# Mutating a nanobody against a BRCT domain-containing protein

The target was a BRCT domain-containing protein from Pseudomonadaceae.

Target sequence, possibly a single domain: MQPLRFIYQDAKDEVREWVIPRWTENTRYIQGRSEHDSLPRTFRKDRVLEYLEGAEQLLFDLAEPAPEPAPRAQLDSRPQILFTGFKSADRARLESKATEHGFRVMKNPGKSLVVLCIGYNAGPTKVEAARESGAFVVTEEQLDHLLLTGEVQC

Starting nanobody, numbered sequentially along its chain: QVQLVESGGGLVQPGGSLRLSCAASGSISGESESGWYRQAPGKQRELVAHIDDRGRTKYADSVKGRFTISRDNAKNTVYLQMNSLKPEDTAVYYCNEQRVYGGGRDDGDGILLSSWGQGTQVTVSS

Structure prediction before any mutation:
């Protein structure tokens, strides 16, 4: 994968050049982390003024803007994550990290749970219930990969 | 434990048809886009067909007119109908689902999660 380099105008009309060494995309967004950032950032393709390098790799290049509903302030649409089987200090650290990456940390599982992160003491019943509801069940290491890349490894 | 399960691959003669299915586990609360990718030995993975959250489709030039992507939201399943198959369509086909979570704020807002199935082999050979 080649780095993606582009000129981007953000919502505050500030224009900057970005270099994103590794990234993912869909039809509307590019998600990646610049070499100097610790957290990934999601860029709107319709705000890119010019692609300088690597755009030939884009599967869904800037197309005509599609009419979109205005983003509405849903109370909380963040992906839900639950931690189980961790000591208190480890759980607090991981929950803080997940919050920084835009996850909603839950106290209890629900049918909308997206990720269950398990530690050494995770109970098998809770793990199986999460899998059955469609949540990704990950270890701490697998969670770190997901937070870095946005991809869930099978 | 897999979130995406592909099925429908196999061996077929040139000119034949196959229908691939990709069943997803129930994950909600996001804009969803789905796609089929393929990878032949020694080649890079390539997009075959994509369907966005509004039902708009995109196809690789090599499959236009022969392949059709569709989605059944009630079953949370994405299909790839492959007609007029050619030997160059031989590859492992992967289902991909992308969801965007988060809201409200502009730049840096939202989280794109991308998941892949394990793949299903399609072989077109006489």
């Amino acid at each position: 994968m080649q780095p993606l380099r582009f000129i981007y105008q953000d919502a505050k009309d500030e224009v900057r050049e970005w270099v994103i060494p590794r990234w993912t995309e869909n039809t509307r967004y590019i998600q990646g982390r610049s070499e100097h950032d610790s957290l990934p950032r999601t860029f709107r393709k319709d705000r890119v003024l010019e692609y300088l390098e690597g755009a030939e790799q884009l599967l869904f290049d800037l197309a005509e803007p599609a009419p979109e509903p205005a983003p509405r302030a849903q109370l909380d649409s963040r992906p839900q994550i639950l931690f189980t089987g961790f000591k208190s200090a480890d759980r607090a650290r991981l929950e803080s990290k997940a919050t920084e990456h835009g996850f909603r940390v839950m106290k209890n599982p629900g049918k909308s749970l997206v990720v269950l992160c398990i530690g050494y003491n995770a109970g098998p019943t809770k793990v199986e219930a999460a899998r059955e509801s469609g949540a990704f069940v990950v270890t701490e290491e697998q969670l770190d990969h997901l937070l870095l890349t946005g991809e869930v490894q099978c | 434990q897999v979130q995406l399960v592909e099925s429908g691959g196999g061996l077929v003669q040139p000119g034949g048809s196959l229908r691939l299915s990709c069943a997803a586990s129930g994950s909600i609360s996001g804009e969803s886009e789905s796609g089929w990718y393929r990878q032949a030995p020694g080649k890079q993975r390539e997009l075959v067909a994509h369907i966005d959250d509004r039902g708009r489709t995109k196809y690789a030039d090599s499959v236009k007119g022969r392949f059709t992507i569709s989605r059944d939201n009630a079953k949370n399943t994405v299909y790839l109908q492959m007609n007029s198959l050619k030997p160059e369509d031989t590859a492992v086909y992967y289902c991909n689902e992308q969801r965007v979570y988060g809201g409200g704020r502009d730049d840096g807002d939202g989280i794109l999660l991308s998941s892949w199935g394990q793949g299903t082999q399609v072989t077109v050979s006489s």

All structures and outcomes here were predicted computationally, and none was measured in an experiment.

## Trial 1: Y101->I

Binder Y101, in CDR3, rested against target P79 and V114. With isoleucine there, the design ranked far worse, and the starting sequence remained the incumbent. No reliable binding pose emerged. A compact, branched side chain may have been unable to cover the nonpolar patch that the ring had spanned.

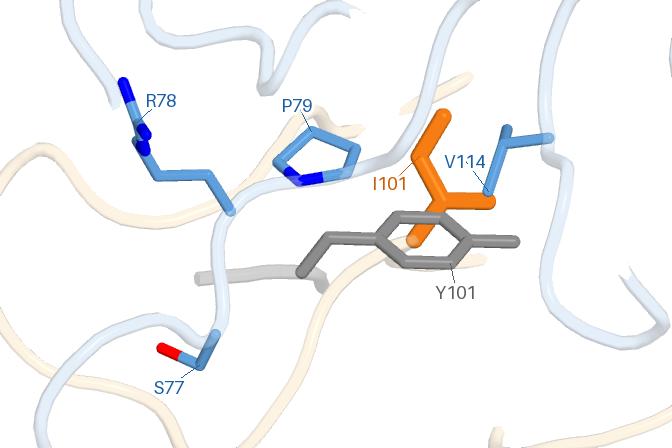
Y101->I near target P79 and V114, with the old side chain gray, the new one orange and target residues blue. Dashes in these pictures mark polar contacts in a single prediction; the text counts only contacts that most of the models share.

## Trial 2: E33->R + R54->K

In CDR1, binder E33 touched target N26 and hydrogen-bonded to the side chain and backbone of T27. In CDR2, R54 sat near the similarly charged target R28. Predicted affinity fell sharply, and the pair was dropped. The model could not place the binder with confidence. Replacing a hydrogen-bond acceptor with a long, positive donor at position 33 was a plausible cause, though neither mutation was tested alone.

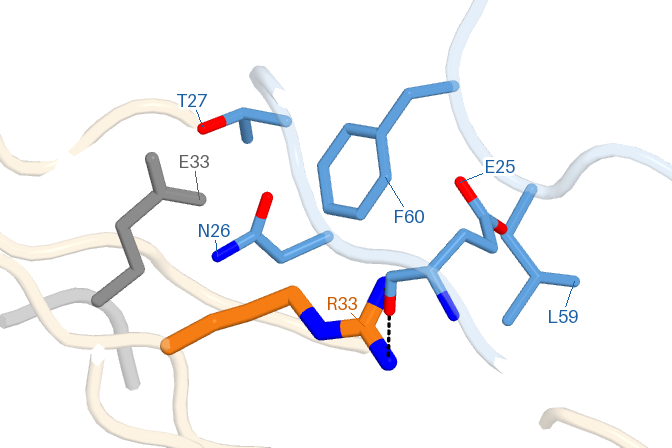
E33->R beside target E25, N26 and T27.

## Trial 3: L112->F

Binder L112, in CDR3, lay against target T24, E25, N26 and Q31, its backbone hydrogen-bonded to Q31. The mutant was a poorer predicted binder and was set aside. Phenylalanine traded target T24 for Y29. Elsewhere, CDR3 lost hydrogen bonds to target S77 and Y8, while binder D109 engaged target T42 and R47. The bulkier ring may have forced a less favorable loop arrangement.

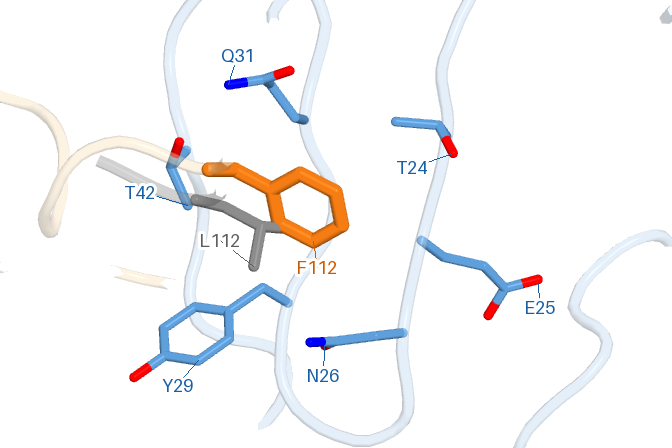
L112->F among target T24, E25, N26, Y29 and Q31.

## Trial 4: S114->T

Binder S114, in CDR3, paired backbone to backbone with target G150 and V152. Threonine was predicted to boost binding, and this design became the incumbent. The pairing was unchanged, so the contacts did not explain the gain. Because threonine is branched at its beta carbon and favors extended backbones, it may have steadied this strand-like segment.

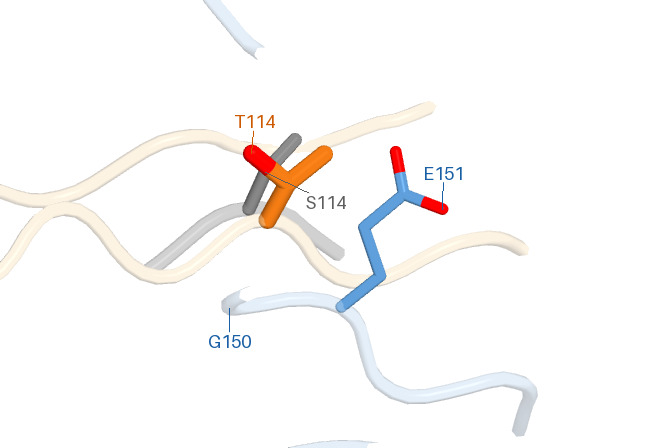
S114->T next to target G150 and E151.

## Trial 5: D53->Y + R54->W

In CDR2, binder D53 formed a salt bridge with target R28. Binder R54 lay near that arginine and, in this incumbent, formed its own salt bridge with target E64. The aromatic pair ranked worse and was not kept. Y53 found no stable partner, while W54 leaned on target R28, A66 and P67. The new packing apparently did not repay the lost charge pairing.

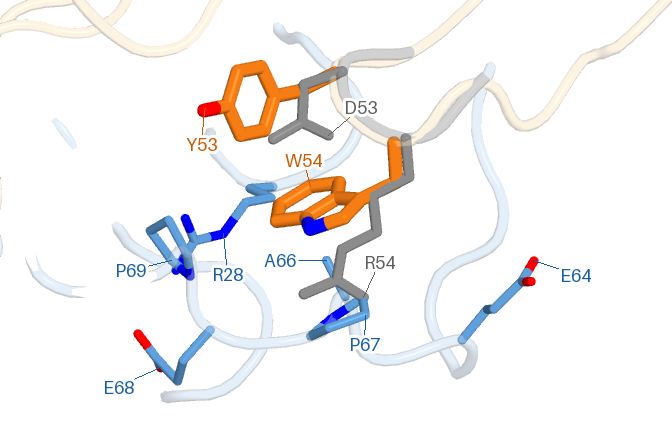
D53->Y + R54->W with target R28, E64, A66 and P67.

## Trial 6: E33->L + V100->T

Binder E33 hydrogen-bonded to target N26 and T27, and V100 in CDR3 touched target Y29. By the model, the variant was far less likely to bind, so the incumbent stayed. L33 still met target T27, but its side chain could not hydrogen-bond. T100 kept target Y29 and bonded to N26. The pose shifted, taking binder L47 and H50 off target F60. Losing the polar anchor at position 33 may have been responsible, though added polarity at 100 could also have contributed.

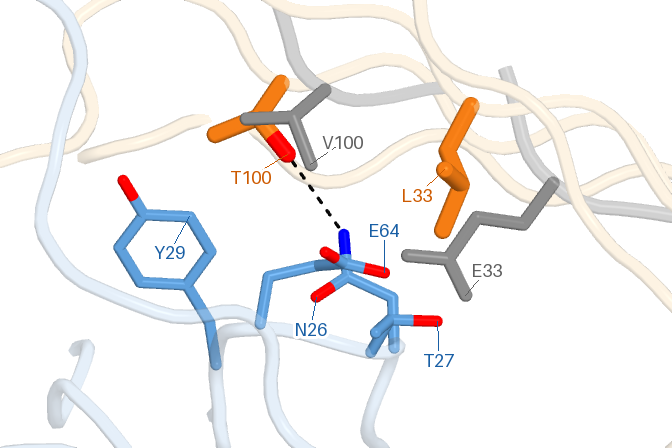
E33->L + V100->T near target N26, T27 and Y29.

## Trial 7: Q98->D + G103->Y

Within CDR3, binder Q98 hydrogen-bonded to the backbone of target E25 and touched N26, while binder G103 only grazed target S77. The pair was predicted to diminish binding greatly and was discarded. The shorter D98 bonded to target N26 instead, and Y103 settled against target Y29. A new negative charge near target E25, or the loss of glycine's flexibility, could have accounted for the drop.

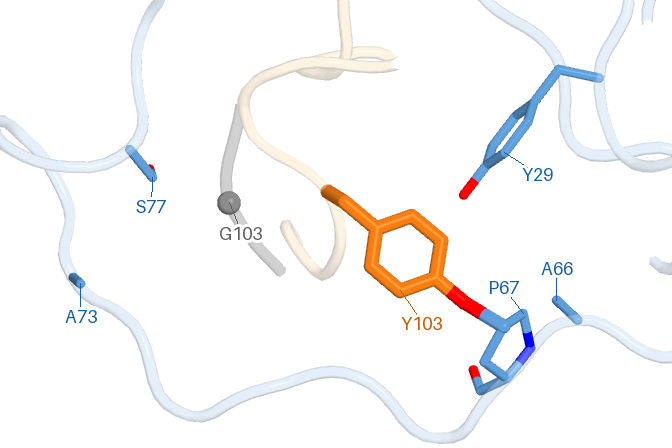
G103->Y with target Y29, A73 and S77.

## Trial 8: V100->I + D106->S

Binder V100 contacted target Y29, and D106, also in CDR3, brushed target A11 and R47. Predicted affinity rose, and both mutations entered the incumbent. I100 stayed on target Y29, while S106 made only faint contact with target Y8, A11 and R47. Isoleucine may have covered the ring more fully, or serine may have eased repulsion near target D10. The trial could not separate these effects.

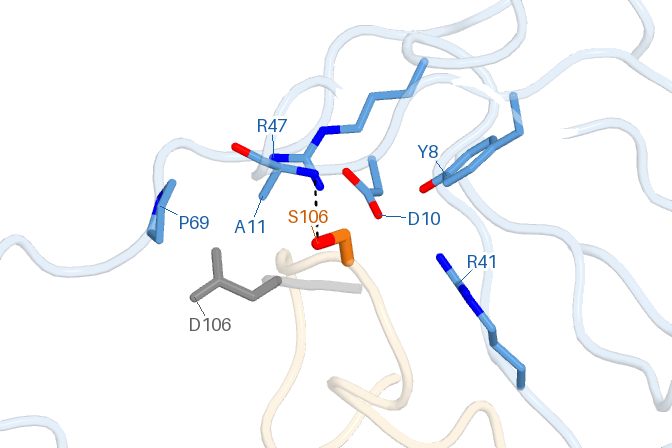
D106->S near target Y8, D10, A11 and R47.

## Trial 9: G104->L + L112->S + T114->R

In CDR3, binder G104 skimmed target Y29, L112 lay against target E25, N26 and Q31, and T114 paired with the backbone of target G150 and V152. This variant ranked far worse and was abandoned. With no dependable pose, the cause remained open: a stiffer loop at 104, lost nonpolar bulk at 112 and a long charged side chain at 114 were all candidates.

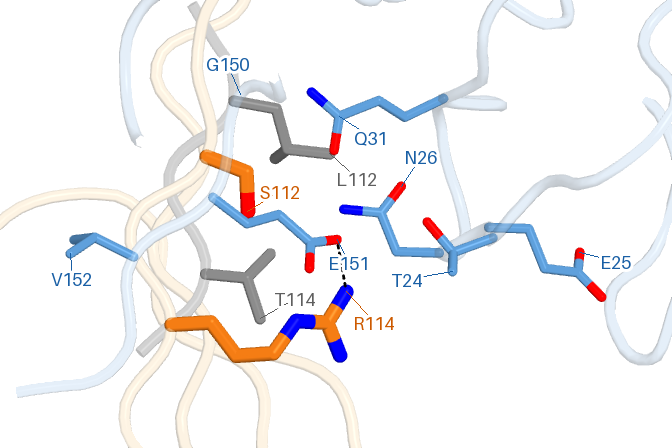
L112->S + T114->R with target E25, N26, Q31, G150 and V152.

## Trial 10: S106->G + D109->S

Binder S106 lightly touched target Y8, A11 and R47, and D109, also in CDR3, just reached target T42. Predicted affinity was essentially unchanged, and the incumbent stood. S109 remained peripheral. Binder G106 and G108 gained backbone hydrogen bonds to target A11 and T42, respectively, while binder G102 lost its bond to target S77. These gains and losses may have cancelled.

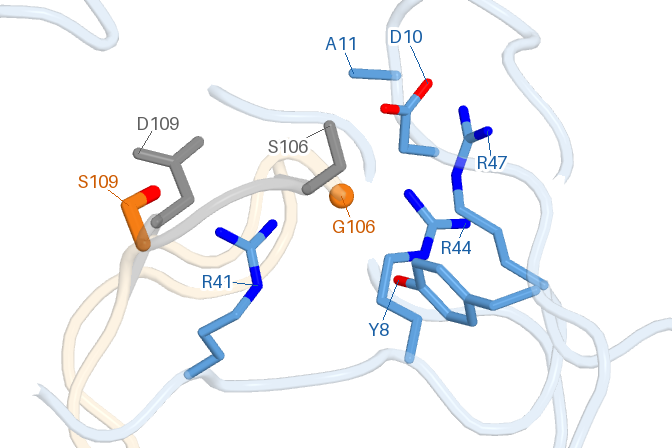
S106->G + D109->S near target Y8, A11, R44 and R47.

## Trial 11: R54->Y + L113->I

Binder R54 sat near the positive charge of target R28, and L113 in CDR3 touched target G150. The design ranked about level with the incumbent and was not adopted. Y54 hydrogen-bonded to target R28 and met P67, while I113 reached the hydrophobic target residues F103 and L146. The binder's framework lost contacts with target L59 and F60, perhaps offsetting any benefit.

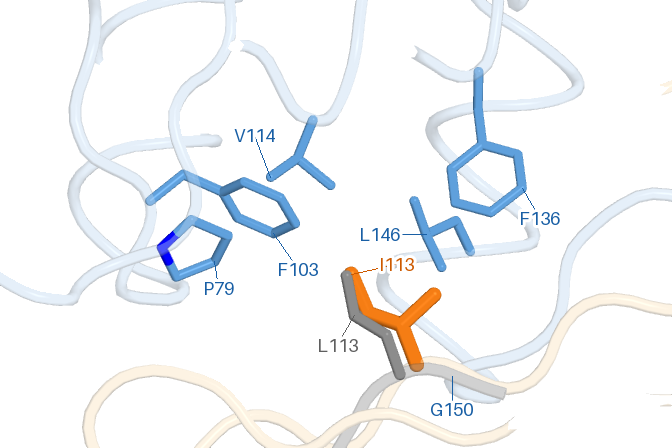
L113->I among target F103, F136, L146 and G150.

## Trial 12: S106->G + D109->S + L113->I

In the incumbent, binder S106 still grazed target Y8, A11 and R47, D109 brushed target T42, and L113 rested on target G150. The combination was a better predicted binder and became the incumbent. Binder G106 and G108 bonded to the backbone of target A11 and T42, S109 stayed peripheral, and I113 nestled against target F103 and L146. Framework W116 also gained a hydrogen bond to target E151.

Only L113->I distinguished this design from that of trial 10, so it helped in this background, probably through a better hydrophobic fit. Its neutral showing alongside R54->Y suggested that the benefit depended on context.

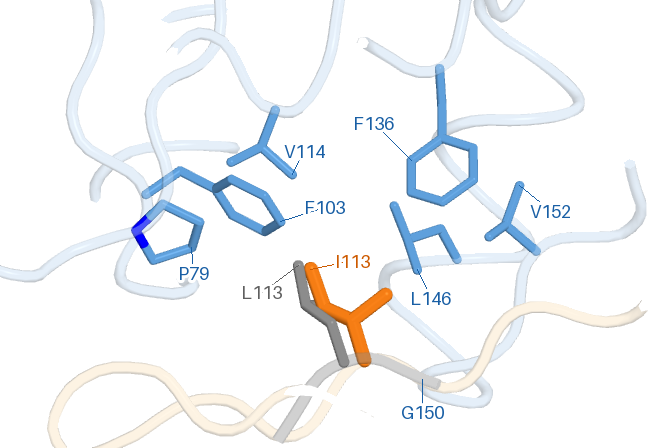
L113->I with target F103, L146, G150 and V152.

## Trial 13: G103->S

Binder G103 made only glancing contact with target Y29 and R44. By the model, the mutant was about as likely to bind, and glycine was retained. S103 lightly touched target Y29 and S77, and some framework contacts were lost. This position apparently had room for a small side chain but little to offer it.

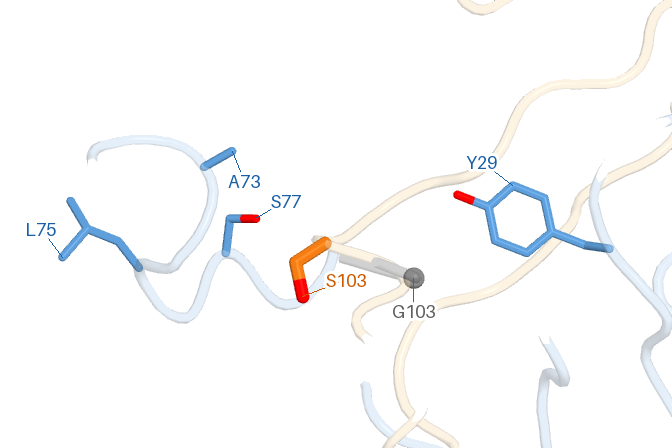
G103->S near target Y29, A73, L75 and S77.

## Trial 14: L112->F + I113->S

Binder L112 lay against target T24, E25, N26 and Q31, and I113 against target F103 and L146. Predicted affinity fell steeply, leaving the incumbent in place. F112 kept leucine's partners and added a backbone bond to target G150, but S113 left the hydrophobic patch for target F136. The pose moved, and framework Q3 lost its hold on target G134 and F136. Phenylalanine alone had cost less in an earlier background, suggesting that serine added to the damage.

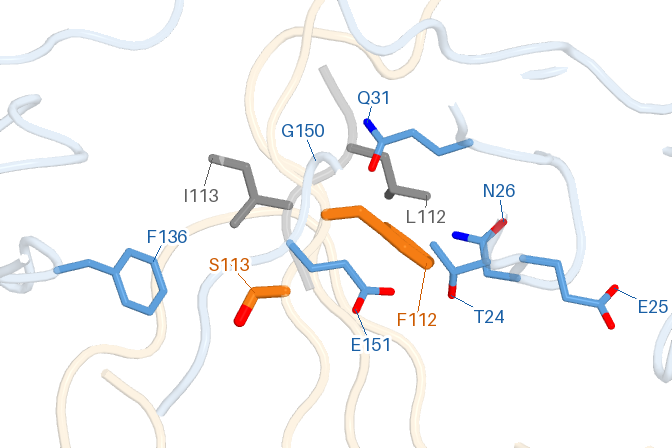
L112->F + I113->S with target E25, N26, Q31, F136 and G150.

## Trial 15: K58->G + I100->D + S109->G

In CDR2, binder K58 hydrogen-bonded to the backbone of target L59 and lay along F60. Binder I100 contacted target Y29, and S109 skimmed target T42. The result was a far poorer predicted binder and was rejected. In a shifted pose, G58 had no lasting contact, D100 scarcely reached target Y29, and G109 remained marginal. Removing lysine's contacts and putting a charge against an aromatic ring were both plausible causes, though neither was isolated.

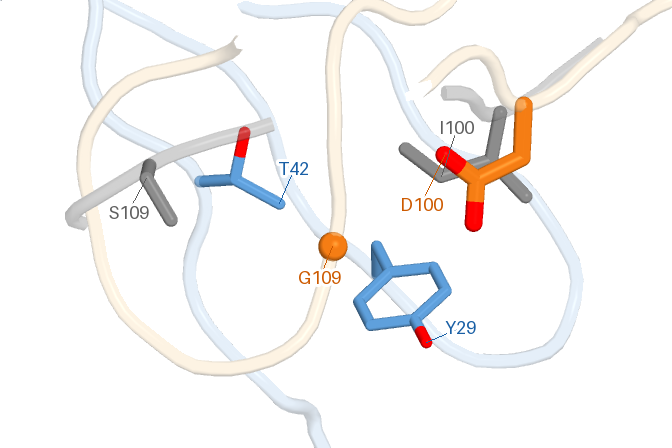
I100->D + S109->G beside target Y29 and T42.

## Trial 16: E31->K

Binder E31, in CDR1, had formed a salt bridge with target R28 at the start, but in the incumbent it only brushed R28 and Y29. The charge reversal ranked about the same and was not carried forward. K31 made no consistent contact, while binder E33 and R54 gained interactions with target N26 and E64, respectively. Position 31 seemed to contribute little in this background.

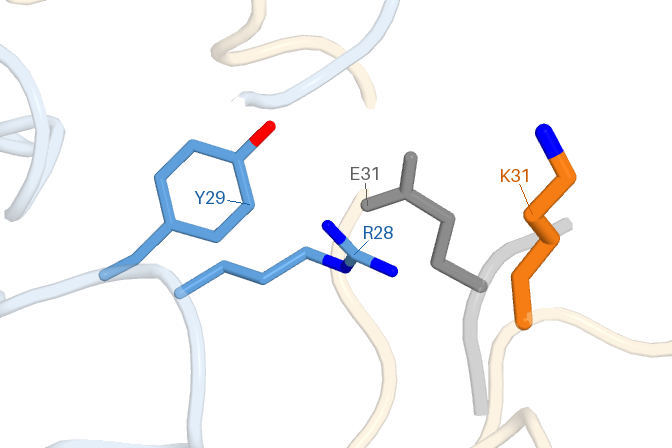
E31->K near target R28 and Y29.

## What the predictions favored

The best design came from trial 12 and ranked far better than the start. It carried V100->I + D106->G + D109->S + L113->I + S114->T, all in CDR3.

Final sequence: QVQLVESGGGLVQPGGSLRLSCAASGSISGESESGWYRQAPGKQRELVAHIDDRGRTKYADSVKGRFTISRDNAKNTVYLQMNSLKPEDTAVYYCNEQRIYGGGRGDGSGILITSWGQGTQVTVSS

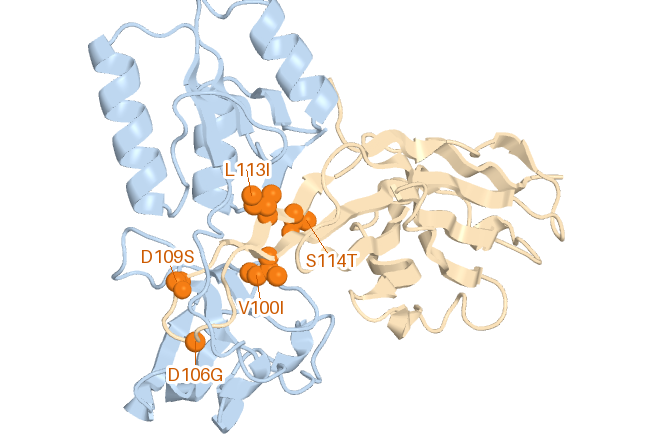
The final complex, with the target pale blue, the binder pale orange and side chains that differ from the start as orange spheres.

The predictions favored a CDR3 with closely fitted hydrophobic side chains: isoleucine at 100 against target Y29, tyrosine at 101 on target P79 and V114, leucine at 112 beside target N26 and Q31, and isoleucine at 113 on target F103 and L146. Threonine suited position 114, where the backbone paired with target G150 and V152. Small, uncharged residues at 106 and 109 fitted a stretch that bound mainly through its backbone, although their individual benefits were not established.

Around this core, the best design kept polar partners: binder E33 for target T27, Q98 for target E25, D53 for target R28, and K58 for target L59. The evidence for these came from combined mutations. Binder I111 and several framework residues also lined the interface but were never varied, while positions 31 and 103 tolerated lysine and serine, respectively.

The predictions argued against exchanging the ring at 101 for isoleucine or enlarging 112 to phenylalanine. More tentatively, they disfavored polar or charged residues at 100, 112 and 113, and trading established hydrogen bonds or salt bridges for hydrophobic bulk.